# Fitting a minibinder to the head-to-tail stopper

How does a small helical protein cover a greasy patch that has charges all around it? The head-to-tail stopper poses this problem at a site mixing aromatic and aliphatic side chains with acids and bases. Burying the former is usually favorable, while stripping water from the latter is costly unless they find new partners.

Target sequence: MTDIYDRAKATAARMLAPRSKGGKGLELSLLRVTTGEYDPESGTTPVTTAQFDGSGFRENYNQRDIDGSRIKQGDVKILISPLLLDGTDTPQPISQDKIQFDGDTYTVQNVDPWDYAGLAVGFSVQARK

Starting binder, 84 residues: DNLPPGLMEPYVKQMIPVQHLFLKKAEEEGEDLTEDSDEELKEKLDEFFEEENIPRRLRRYFNRRQIRRFKRDLFREVRIYLRQ

The two are predicted to dock like this:
């Protein structure tokens, strides 16, 4: 019997796959900037950007949920597949990651992983331009 | 045929446990779903929806048309799982 986590992950990934692959979503890129320690020999601080190409679905918050404090007007919800386009696991998004989706760039404000026995089977992300 | 905007998160999050419950009940009852015709599987899903009161569970999030779409999508997800 396939493990319940594996089954849940596969279902979420199929539903959030790009429409070109039979899902409901679009391709997206998750970008993570890492700043290293200052290097006195070079006089610079290294910056690296990791890019993870996946898929997901953008939707509006319910107007009732917009409170002007934690969730602000213009925030969107982005559902992110547990799998990248290459079939590997999507790294869990974190605050201040960037998401490129459908020609827009968002900053991650909050992440709600969909937890099955301590393992995530997808992510709901609060995103802001 | 597209899922309505604003309802995608609950739709995905409900599909997972409802699919699990259906498959678990079939296993507990000793049913082998791999040999069922589409018509037979749909009938079993109808019985499951009635017995487990699934529409009442889903009415918290969805209207009747959306629940019918949910059942259709559940059928597809179960069929995909059985054919791997």
């Amino acid at each position: 019997m396939t493990d319940i986590y594996d089954r849940a992950k596969a279902t979420a990934a199929r539903m959030l796959a790009p429409r070109s692959k039979g899902g409901k979503g679009l391709e997206l890129s998750l970008l993570r900037v890492t700043t290293g320690e200052y290097d006195p020999e070079s006089g610079t601080t290294p910056v690296t950007t990791a890019q993870f190409d996946g898929s997901g679905f953008r939707e509006n918050y319910n107007q009732r949920d917009i409170d002007g404090s934690r969730i602000k007007q213009g925030d969107v919800k982005i559902l992110i597949s547990p799998l990248l386009l290459d079939g590997t696991d999507t790294p869990q998004p974190i605050s201040q990651d960037k998401i490129q989706f459908d020609g827009d760039t968002y900053t991650v404000q909050n992440v709600d992983p969909w937890d099955y026995a301590g393992l995530a089977v997808g992510f709901s992300v609060q995103a802001r331009k | 045929d597209n899922l309505p905007p604003g309802l995608m998160e609950p739709y995905v999050k409900q599909m997972i446990p409802v699919q699990h419950l259906f498959l678990k009940k079939a296993e507990e009852e000793g049913e082998d779903l791999t040999e069922d015709s589409d018509e037979e599987l749909k009938e079993k899903l109808d019985e499951f929806f009635e017995e487990e009161n699934i529409p009442r569970r889903l009415r918290r999030y969805f209207n009747r048309r959306q629940i019918r779409r949910f059942k259709r999508d559940l059928f597809r997800e179960v069929r995909i799982y059985l054919r791997q």

The binder meets the site mainly through helices 1 and 4. Every edit is to the binder, and each trial is compared with the working design, the best so far. All structures and outcomes come from computational prediction of the interface, not from measurement.

## p.Leu7Ile, p.Glu27Lys and p.Ile80Val

Problem: What do two conservative swaps and a charge reversal do?

Solution: Predicted binding is about the same, so the starting design stays. Position 7 still hydrogen-bonds to target Glu59 through its backbone, Val80 still rests against target Arg14, and position 27 has no steady contact. Binder Gly6 loses its bond to target Glu59, with no evident net cost.

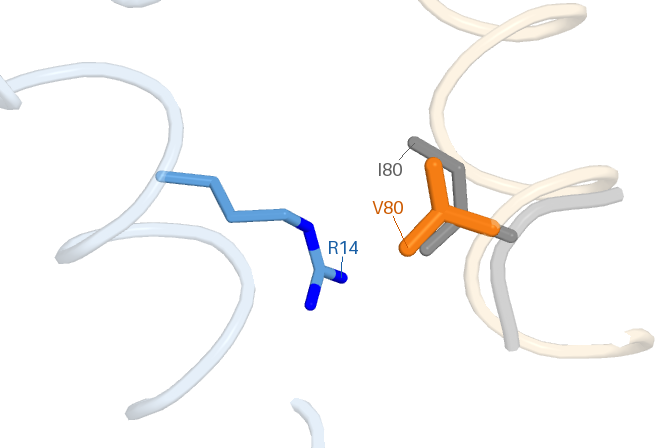
The p.Ile80Val edit beside target Arg14, with the old side chain gray, the new one orange and the target blue. The close-ups each come from a single predicted structure, whose polar contacts are dashed; the text follows the consensus of the predictions, so the two can differ.

## p.Val12Phe and p.Ile16Phe

Problem: How does helix 1 fare with two new aromatic rings?

Solution: This variant is predicted to bind more weakly. Both rings reach more of the target, with Phe12 extending to target Lys24, Phe57 and Leu79. However, binder Met8 loses target Lys24 and Leu79, suggesting that the added bulk displaces existing packing.

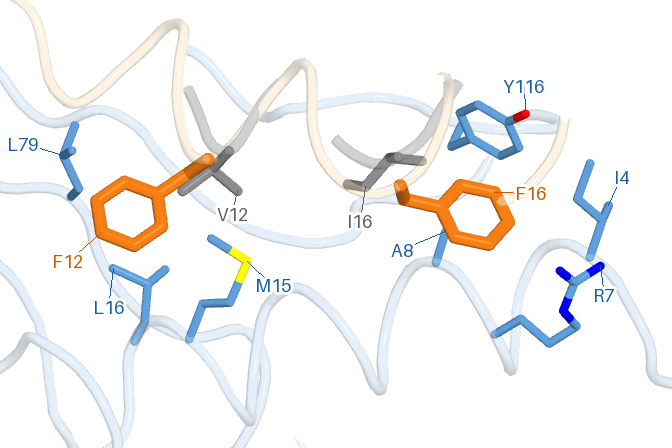
The p.Val12Phe and p.Ile16Phe edits among target Ala8, Met15, Leu79 and Tyr116.

## p.Val12Ile and p.Arg64Glu

Problem: What if position 12 grows by one carbon and position 64 turns acidic?

Solution: Predicted binding hardly changes, and neither edit is kept. Ile12 retains valine's contacts with target Ala12, Met15 and Trp114 and adds target Leu16, so the extra carbon appears to fit. Position 64, in helix 4, has no lasting target contact either way.

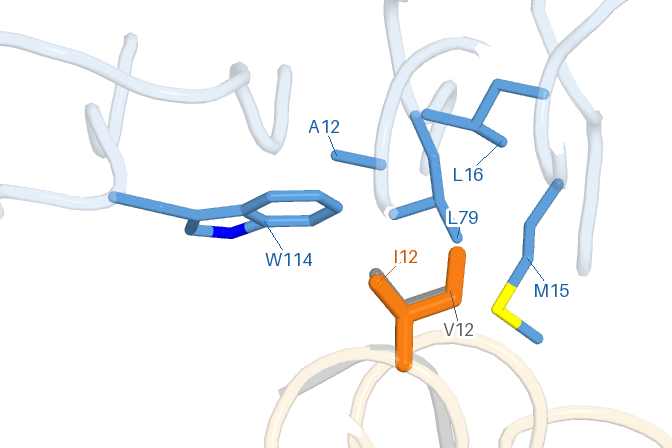
The p.Val12Ile edit with target Ala12, Met15, Leu16 and Trp114.

## p.Pro5Gly, p.Ile16Lys and p.Gln19Phe

Problem: What comes of a loop glycine plus lysine and phenylalanine in helix 1?

Solution: The result is a much poorer predicted binder, with no reliable placement on the target. Ile16 ordinarily lies against target Ala8, Thr11 and Tyr116, while Gln19 hydrogen-bonds to that threonine. Burying a lysine or losing that bond could each be responsible, as could a looser loop.

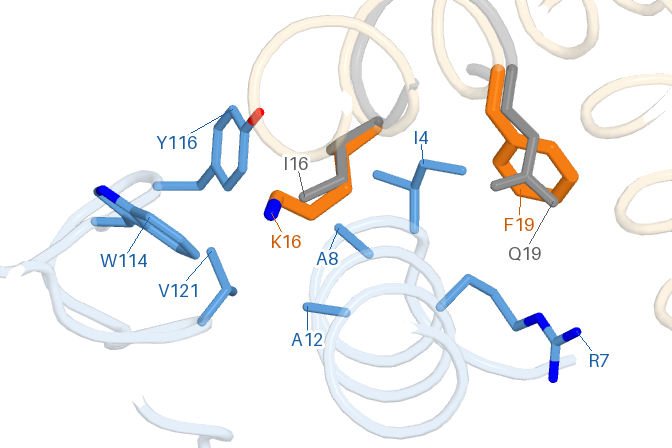
The p.Ile16Lys and p.Gln19Phe edits near target Arg7, Ala8 and Tyr116.

## p.Leu7Gln and p.Gln66His

Problem: Do glutamine at the start of helix 1 and histidine in helix 4 matter?

Solution: The pair is predicted to bind more tightly, and both edits enter the working design. Gln7 makes the same backbone hydrogen bond to target Glu59 as leucine, and neither residue at 66 steadily touches the target. These contacts do not explain the gain.

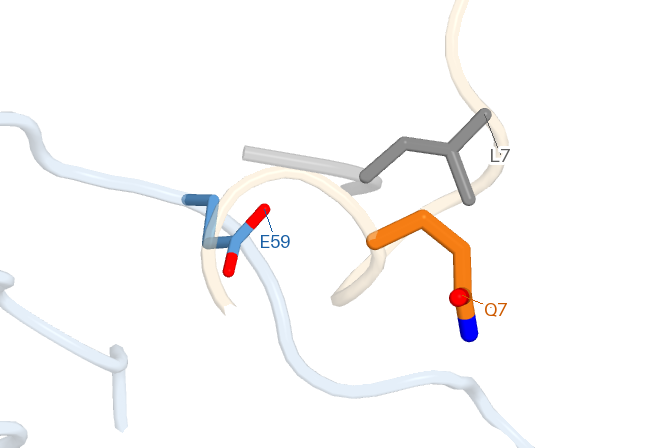
The p.Leu7Gln edit beside target Glu59.

## p.Glu9Thr, p.Lys13Asp and p.Ile16Leu

Problem: What happens when threonine, aspartate and leucine line one face of helix 1?

Solution: Predicted binding weakens. Glu9 forms a salt bridge with target Lys77 and hydrogen bonds with target Trp114 and Ser124, whereas the shorter Thr9 bonds only to target Glu59. Asp13 hydrogen-bonds to target Trp114 and Leu16 packs more widely, but perhaps neither makes up for the lost network.

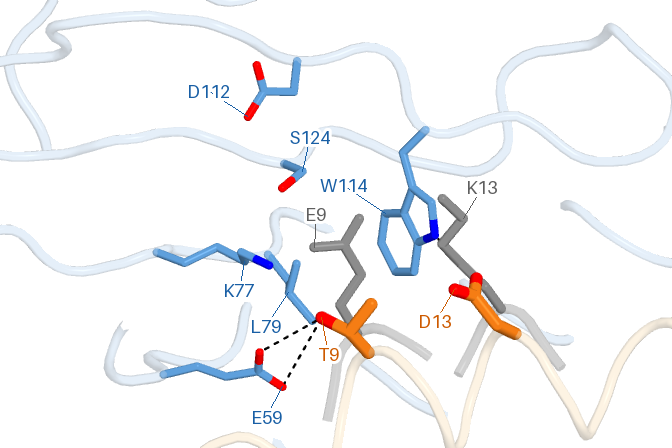
The p.Glu9Thr and p.Lys13Asp edits with target Glu59, Lys77, Trp114 and Ser124.

## p.Gly6Leu and p.Ile16Lys

Problem: How does lysine at 16 behave alongside a leucine in the loop?

Solution: The variant is predicted to bind much more weakly, and its position is uncertain. In the working design, Gly6 uses its backbone to bond with target Glu59 and Asn60, and Ile16 sits against target Ala8 and Tyr116. Both Lys16 trials suggest that charge suits this patch poorly, though neither isolates it.

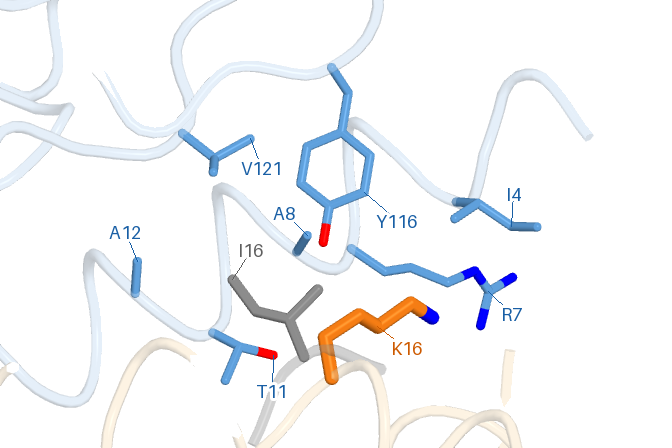
The p.Ile16Lys edit among target Ala8, Thr11 and Tyr116.

## p.Val12Ala and p.Ile16Thr

Problem: What do smaller side chains do at positions 12 and 16?

Solution: They give a far poorer predicted binder that cannot be docked with confidence. Alanine probably covers less of target Ala12, Met15 and Trp114 than valine does, while threonine would bring a hydroxyl to isoleucine's largely nonpolar seat.

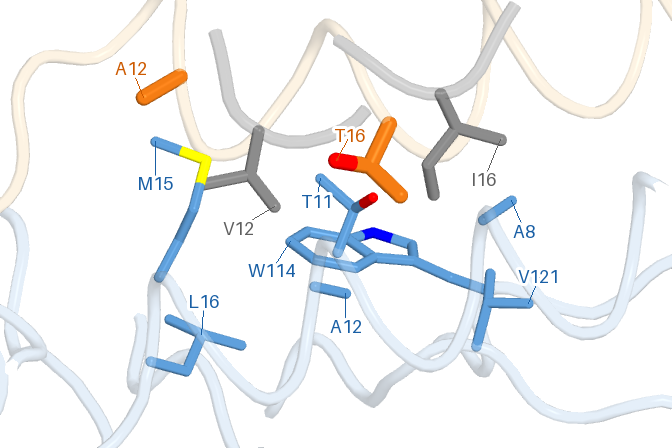
The p.Val12Ala and p.Ile16Thr edits near target Ala8, Ala12, Met15 and Trp114.

## p.Gly6Ser and p.His20Tyr

Problem: What follows from adding hydroxyl-bearing side chains to the loop and helix 1?

Solution: Much weaker binding is predicted. Ser6 bonds to the backbone of target Asn60 and Asn62, but binder positions 6 and 7 both let go of target Glu59. Tyr20 still touches target Ile4 but lacks histidine's hydrogen bond to target Arg7. Either loss could matter.

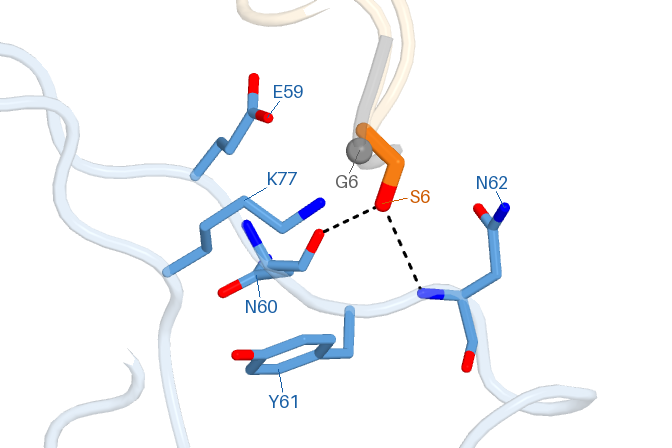
The p.Gly6Ser edit beside target Glu59, Asn60 and Asn62.

## p.Gln7Asn, p.Met8Ile and p.Lys13Arg

Problem: How does helix 1 respond to three swaps within chemical families?

Solution: This is a poorer predicted binder. Asn7 keeps the backbone bond, and Arg13 gains a salt bridge to target Asp112, but Ile8 loses methionine's contact with target Lys24. A branched side chain may fit there less well than a long, flexible one, although the trial cannot single it out.

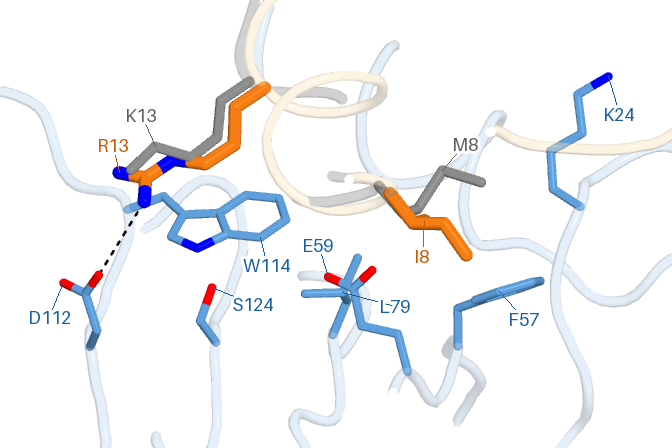
The p.Met8Ile and p.Lys13Arg edits with target Lys24, Phe57, Asp112 and Trp114.

## p.Glu77Ser and p.Tyr81His

Problem: What if two side chains in helix 4 shrink?

Solution: Predicted binding falls sharply, and no dependable arrangement emerges. Binder Glu77 normally touches target Thr11 and pairs with target Arg14, while Tyr81 leans on and hydrogen-bonds to target Arg7. Serine lacks glutamate's reach and charge, a plausible part of the loss.

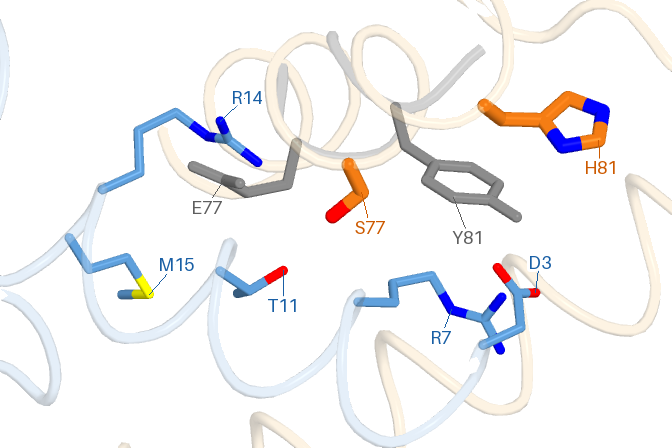
The p.Glu77Ser and p.Tyr81His edits, laid onto the earlier design's pose, near target Arg7, Thr11 and Arg14.

## p.Leu23Met and p.Glu77Ala

Problem: How do methionine at 23 and alanine at 77 compare with the originals?

Solution: Together they make a much poorer predicted binder. Met23 preserves leucine's contact with target Arg7, but Ala77 only grazes target Thr11 and Arg14, and binder Ile80 loses target Arg14 too. The missing salt bridge is the likelier cause.

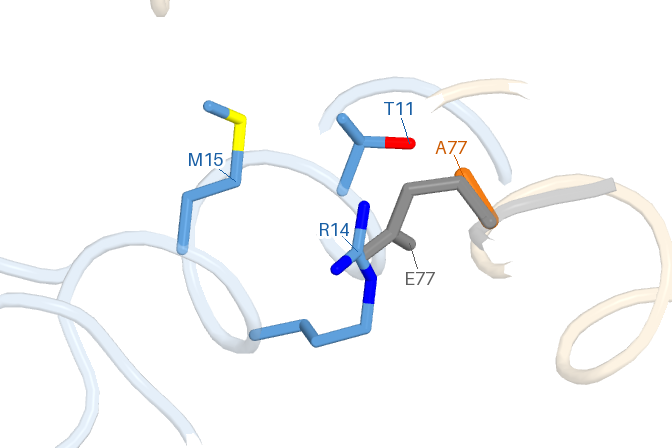
The p.Glu77Ala edit with target Thr11, Arg14 and Met15.

## p.Lys13Glu, p.His20Gln and p.Glu77Arg

Problem: What is the effect of reversing two charges and replacing a histidine?

Solution: The design is predicted to bind far more weakly, with its orientation unresolved. Arg77 would face target Arg14, and Glu13 could approach target Asp112, so repulsion is plausible at both. The hydrogen bond from His20 to target Arg7 is also at risk.

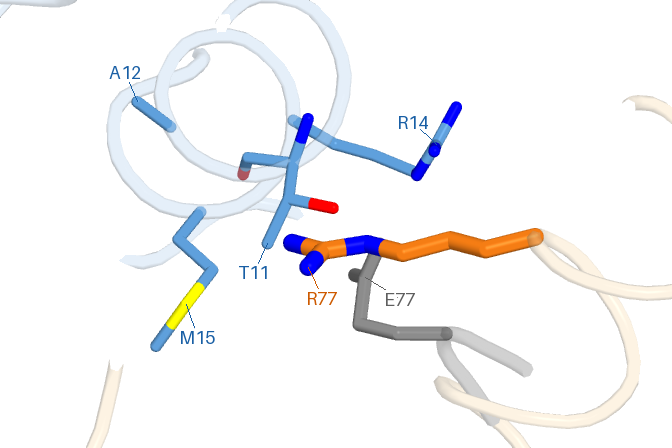
The p.Glu77Arg edit, superimposed on the earlier design's pose, near target Thr11 and Arg14.

## p.Asp73Tyr, p.Tyr81His and p.Gln84Met

Problem: What do three edits across helix 4 and the tail bring?

Solution: Modelled binding is much weaker. Tyr73 gives up aspartate's salt bridge to target Lys24, whereas His81 keeps tyrosine's interactions with target Arg7, and position 84 has little contact before or after. That points toward position 73, though other contacts vanish too, including the bond from binder Gly6 to target Asn60.

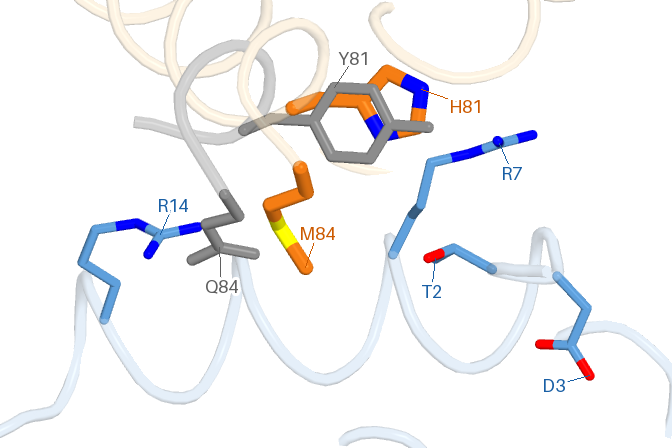
The p.Tyr81His and p.Gln84Met edits near target Arg7 and Arg14.

## p.Tyr11Trp and p.Lys13His

Problem: How do tryptophan and histidine sit in helix 1?

Solution: The variant is predicted to bind more weakly. Trp11 keeps target Met15 but loses target Lys24, while His13 adds a hydrogen bond to target Trp114. Binder Gly6 also loses target Asn60, hinting that the rings shift the fit nearby.

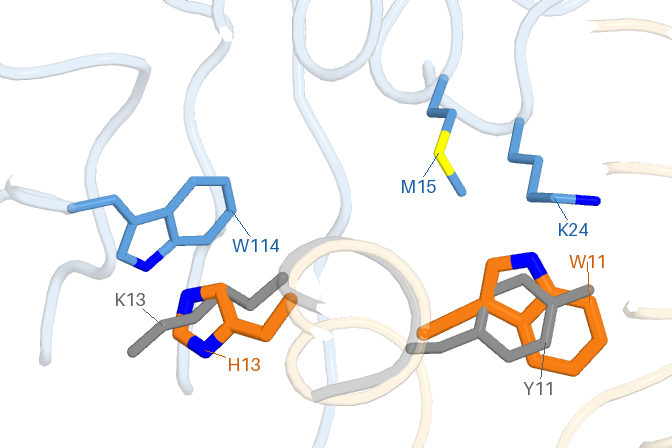
The p.Tyr11Trp and p.Lys13His edits with target Met15, Lys24 and Trp114.

## p.Gln7Leu, p.Pro55Asp and p.His66Gln

Problem: What if positions 7 and 66 revert while helix 3 gains an aspartate?

Solution: A poorer predicted binder results. The backbone bond from position 7 to target Glu59 persists, and the other two positions have no steady partner, so contacts offer no explanation. The outcome agrees with the earlier gain from Gln7 and His66, though Asp55 may contribute.

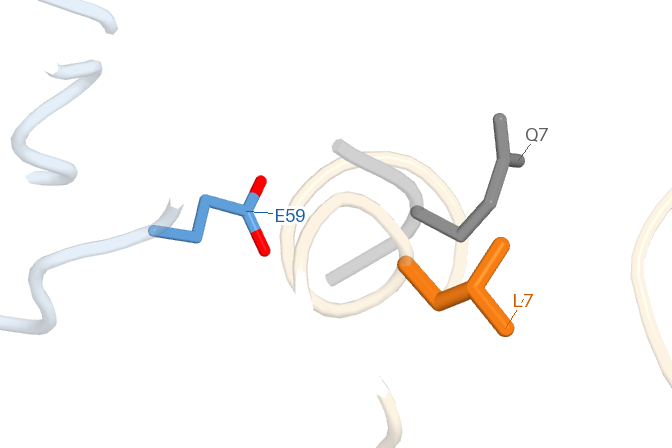
The p.Gln7Leu edit beside target Glu59.

## p.Leu23Tyr and p.Glu77Lys

Problem: Where do tyrosine at 23 and lysine at 77 lead?

Solution: Predicted binding is far weaker, and the complex cannot be modelled convincingly. Lysine would turn the salt bridge with target Arg14 into a meeting of positive charges. Tyrosine may also disturb the spot where Leu23 meets target Arg7.

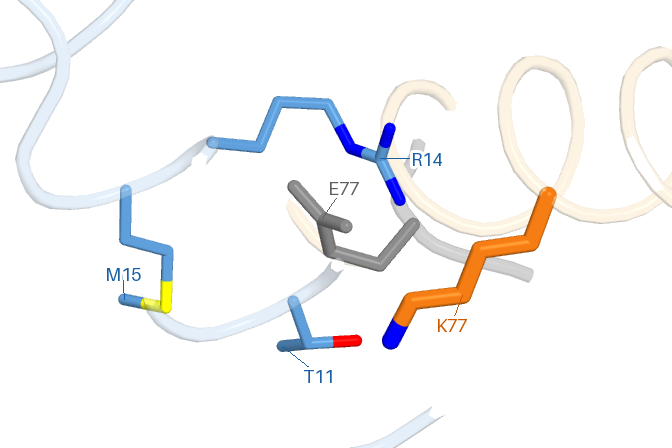
The p.Glu77Lys edit, overlaid on the earlier design's pose, with target Thr11, Arg14 and Met15.

## p.Val12Ile, p.Pro17Leu and p.Asp73Glu

Problem: What happens when two side chains gain a carbon and helix 1 loses a proline?

Solution: This is a better predicted binder and becomes the working design. Ile12 trades target Ala12 for target Leu16, and Glu73 maintains the salt bridge to target Lys24. Leu17 has no steady target contact, but removing proline may regularize the helix. Ile12 brings no gain in its earlier pairing with Glu64, so the benefit may depend on the other edits.

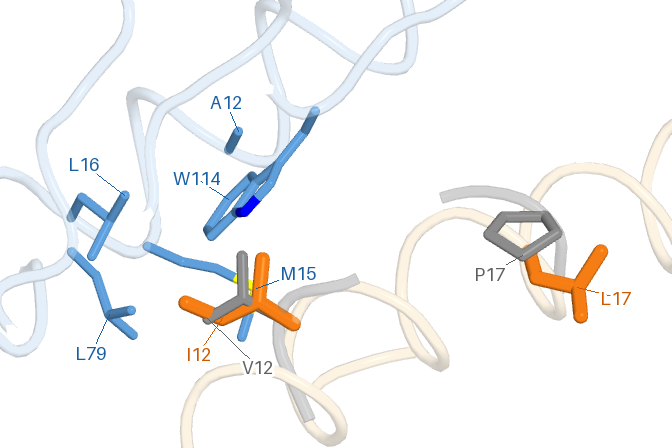
The p.Val12Ile and p.Pro17Leu edits with target Ala12, Met15, Leu16 and Trp114.

## What this target wants from a binder

The best design carries p.Leu7Gln, p.Val12Ile, p.Pro17Leu, p.Gln66His and p.Asp73Glu. It is predicted to bind far more tightly than the start, with a confidently modelled interface.

Final sequence: DNLPPGQMEPYIKQMILVQHLFLKKAEEEGEDLTEDSDEELKEKLDEFFEEENIPRRLRRYFNRRHIRRFKRELFREVRIYLRQ

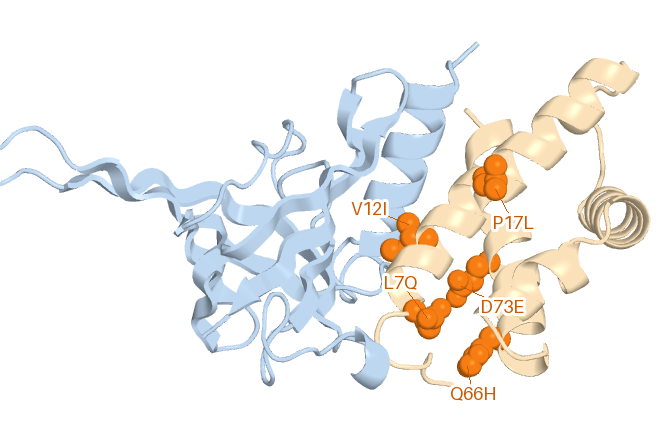
The final complex, with the target pale blue, the binder pale orange and side chains that differ from the start as orange spheres.

The predictions favor a nonpolar stripe along helix 1: flexible Met8 against target Phe57 and Leu79, valine or isoleucine at 12 against target Met15 and Trp114, and Ile16 against target Ala8 and Tyr116.

Around that stripe, they favor matched polar groups. The backbone of binder residues 6 to 9 bonds to target Glu59 and Asn60, Glu9 pairs with target Lys77, and Gln19 and His20 hydrogen-bond to target Thr11 and Arg7, respectively. Helix 4 supplies acids at 73 and 77 for target Lys24 and Arg14, and every variant lacking either acid is a much poorer predicted binder.

The predictions disfavor paired aromatics or paired small residues at 12 and 16, lysine at 16, and replacing Gly6 or His20. Because every trial combines edits, these preferences remain inferences. The overall pattern is to fill the greasy patch with medium-sized side chains while preserving the salt bridges and hydrogen bonds at its rim.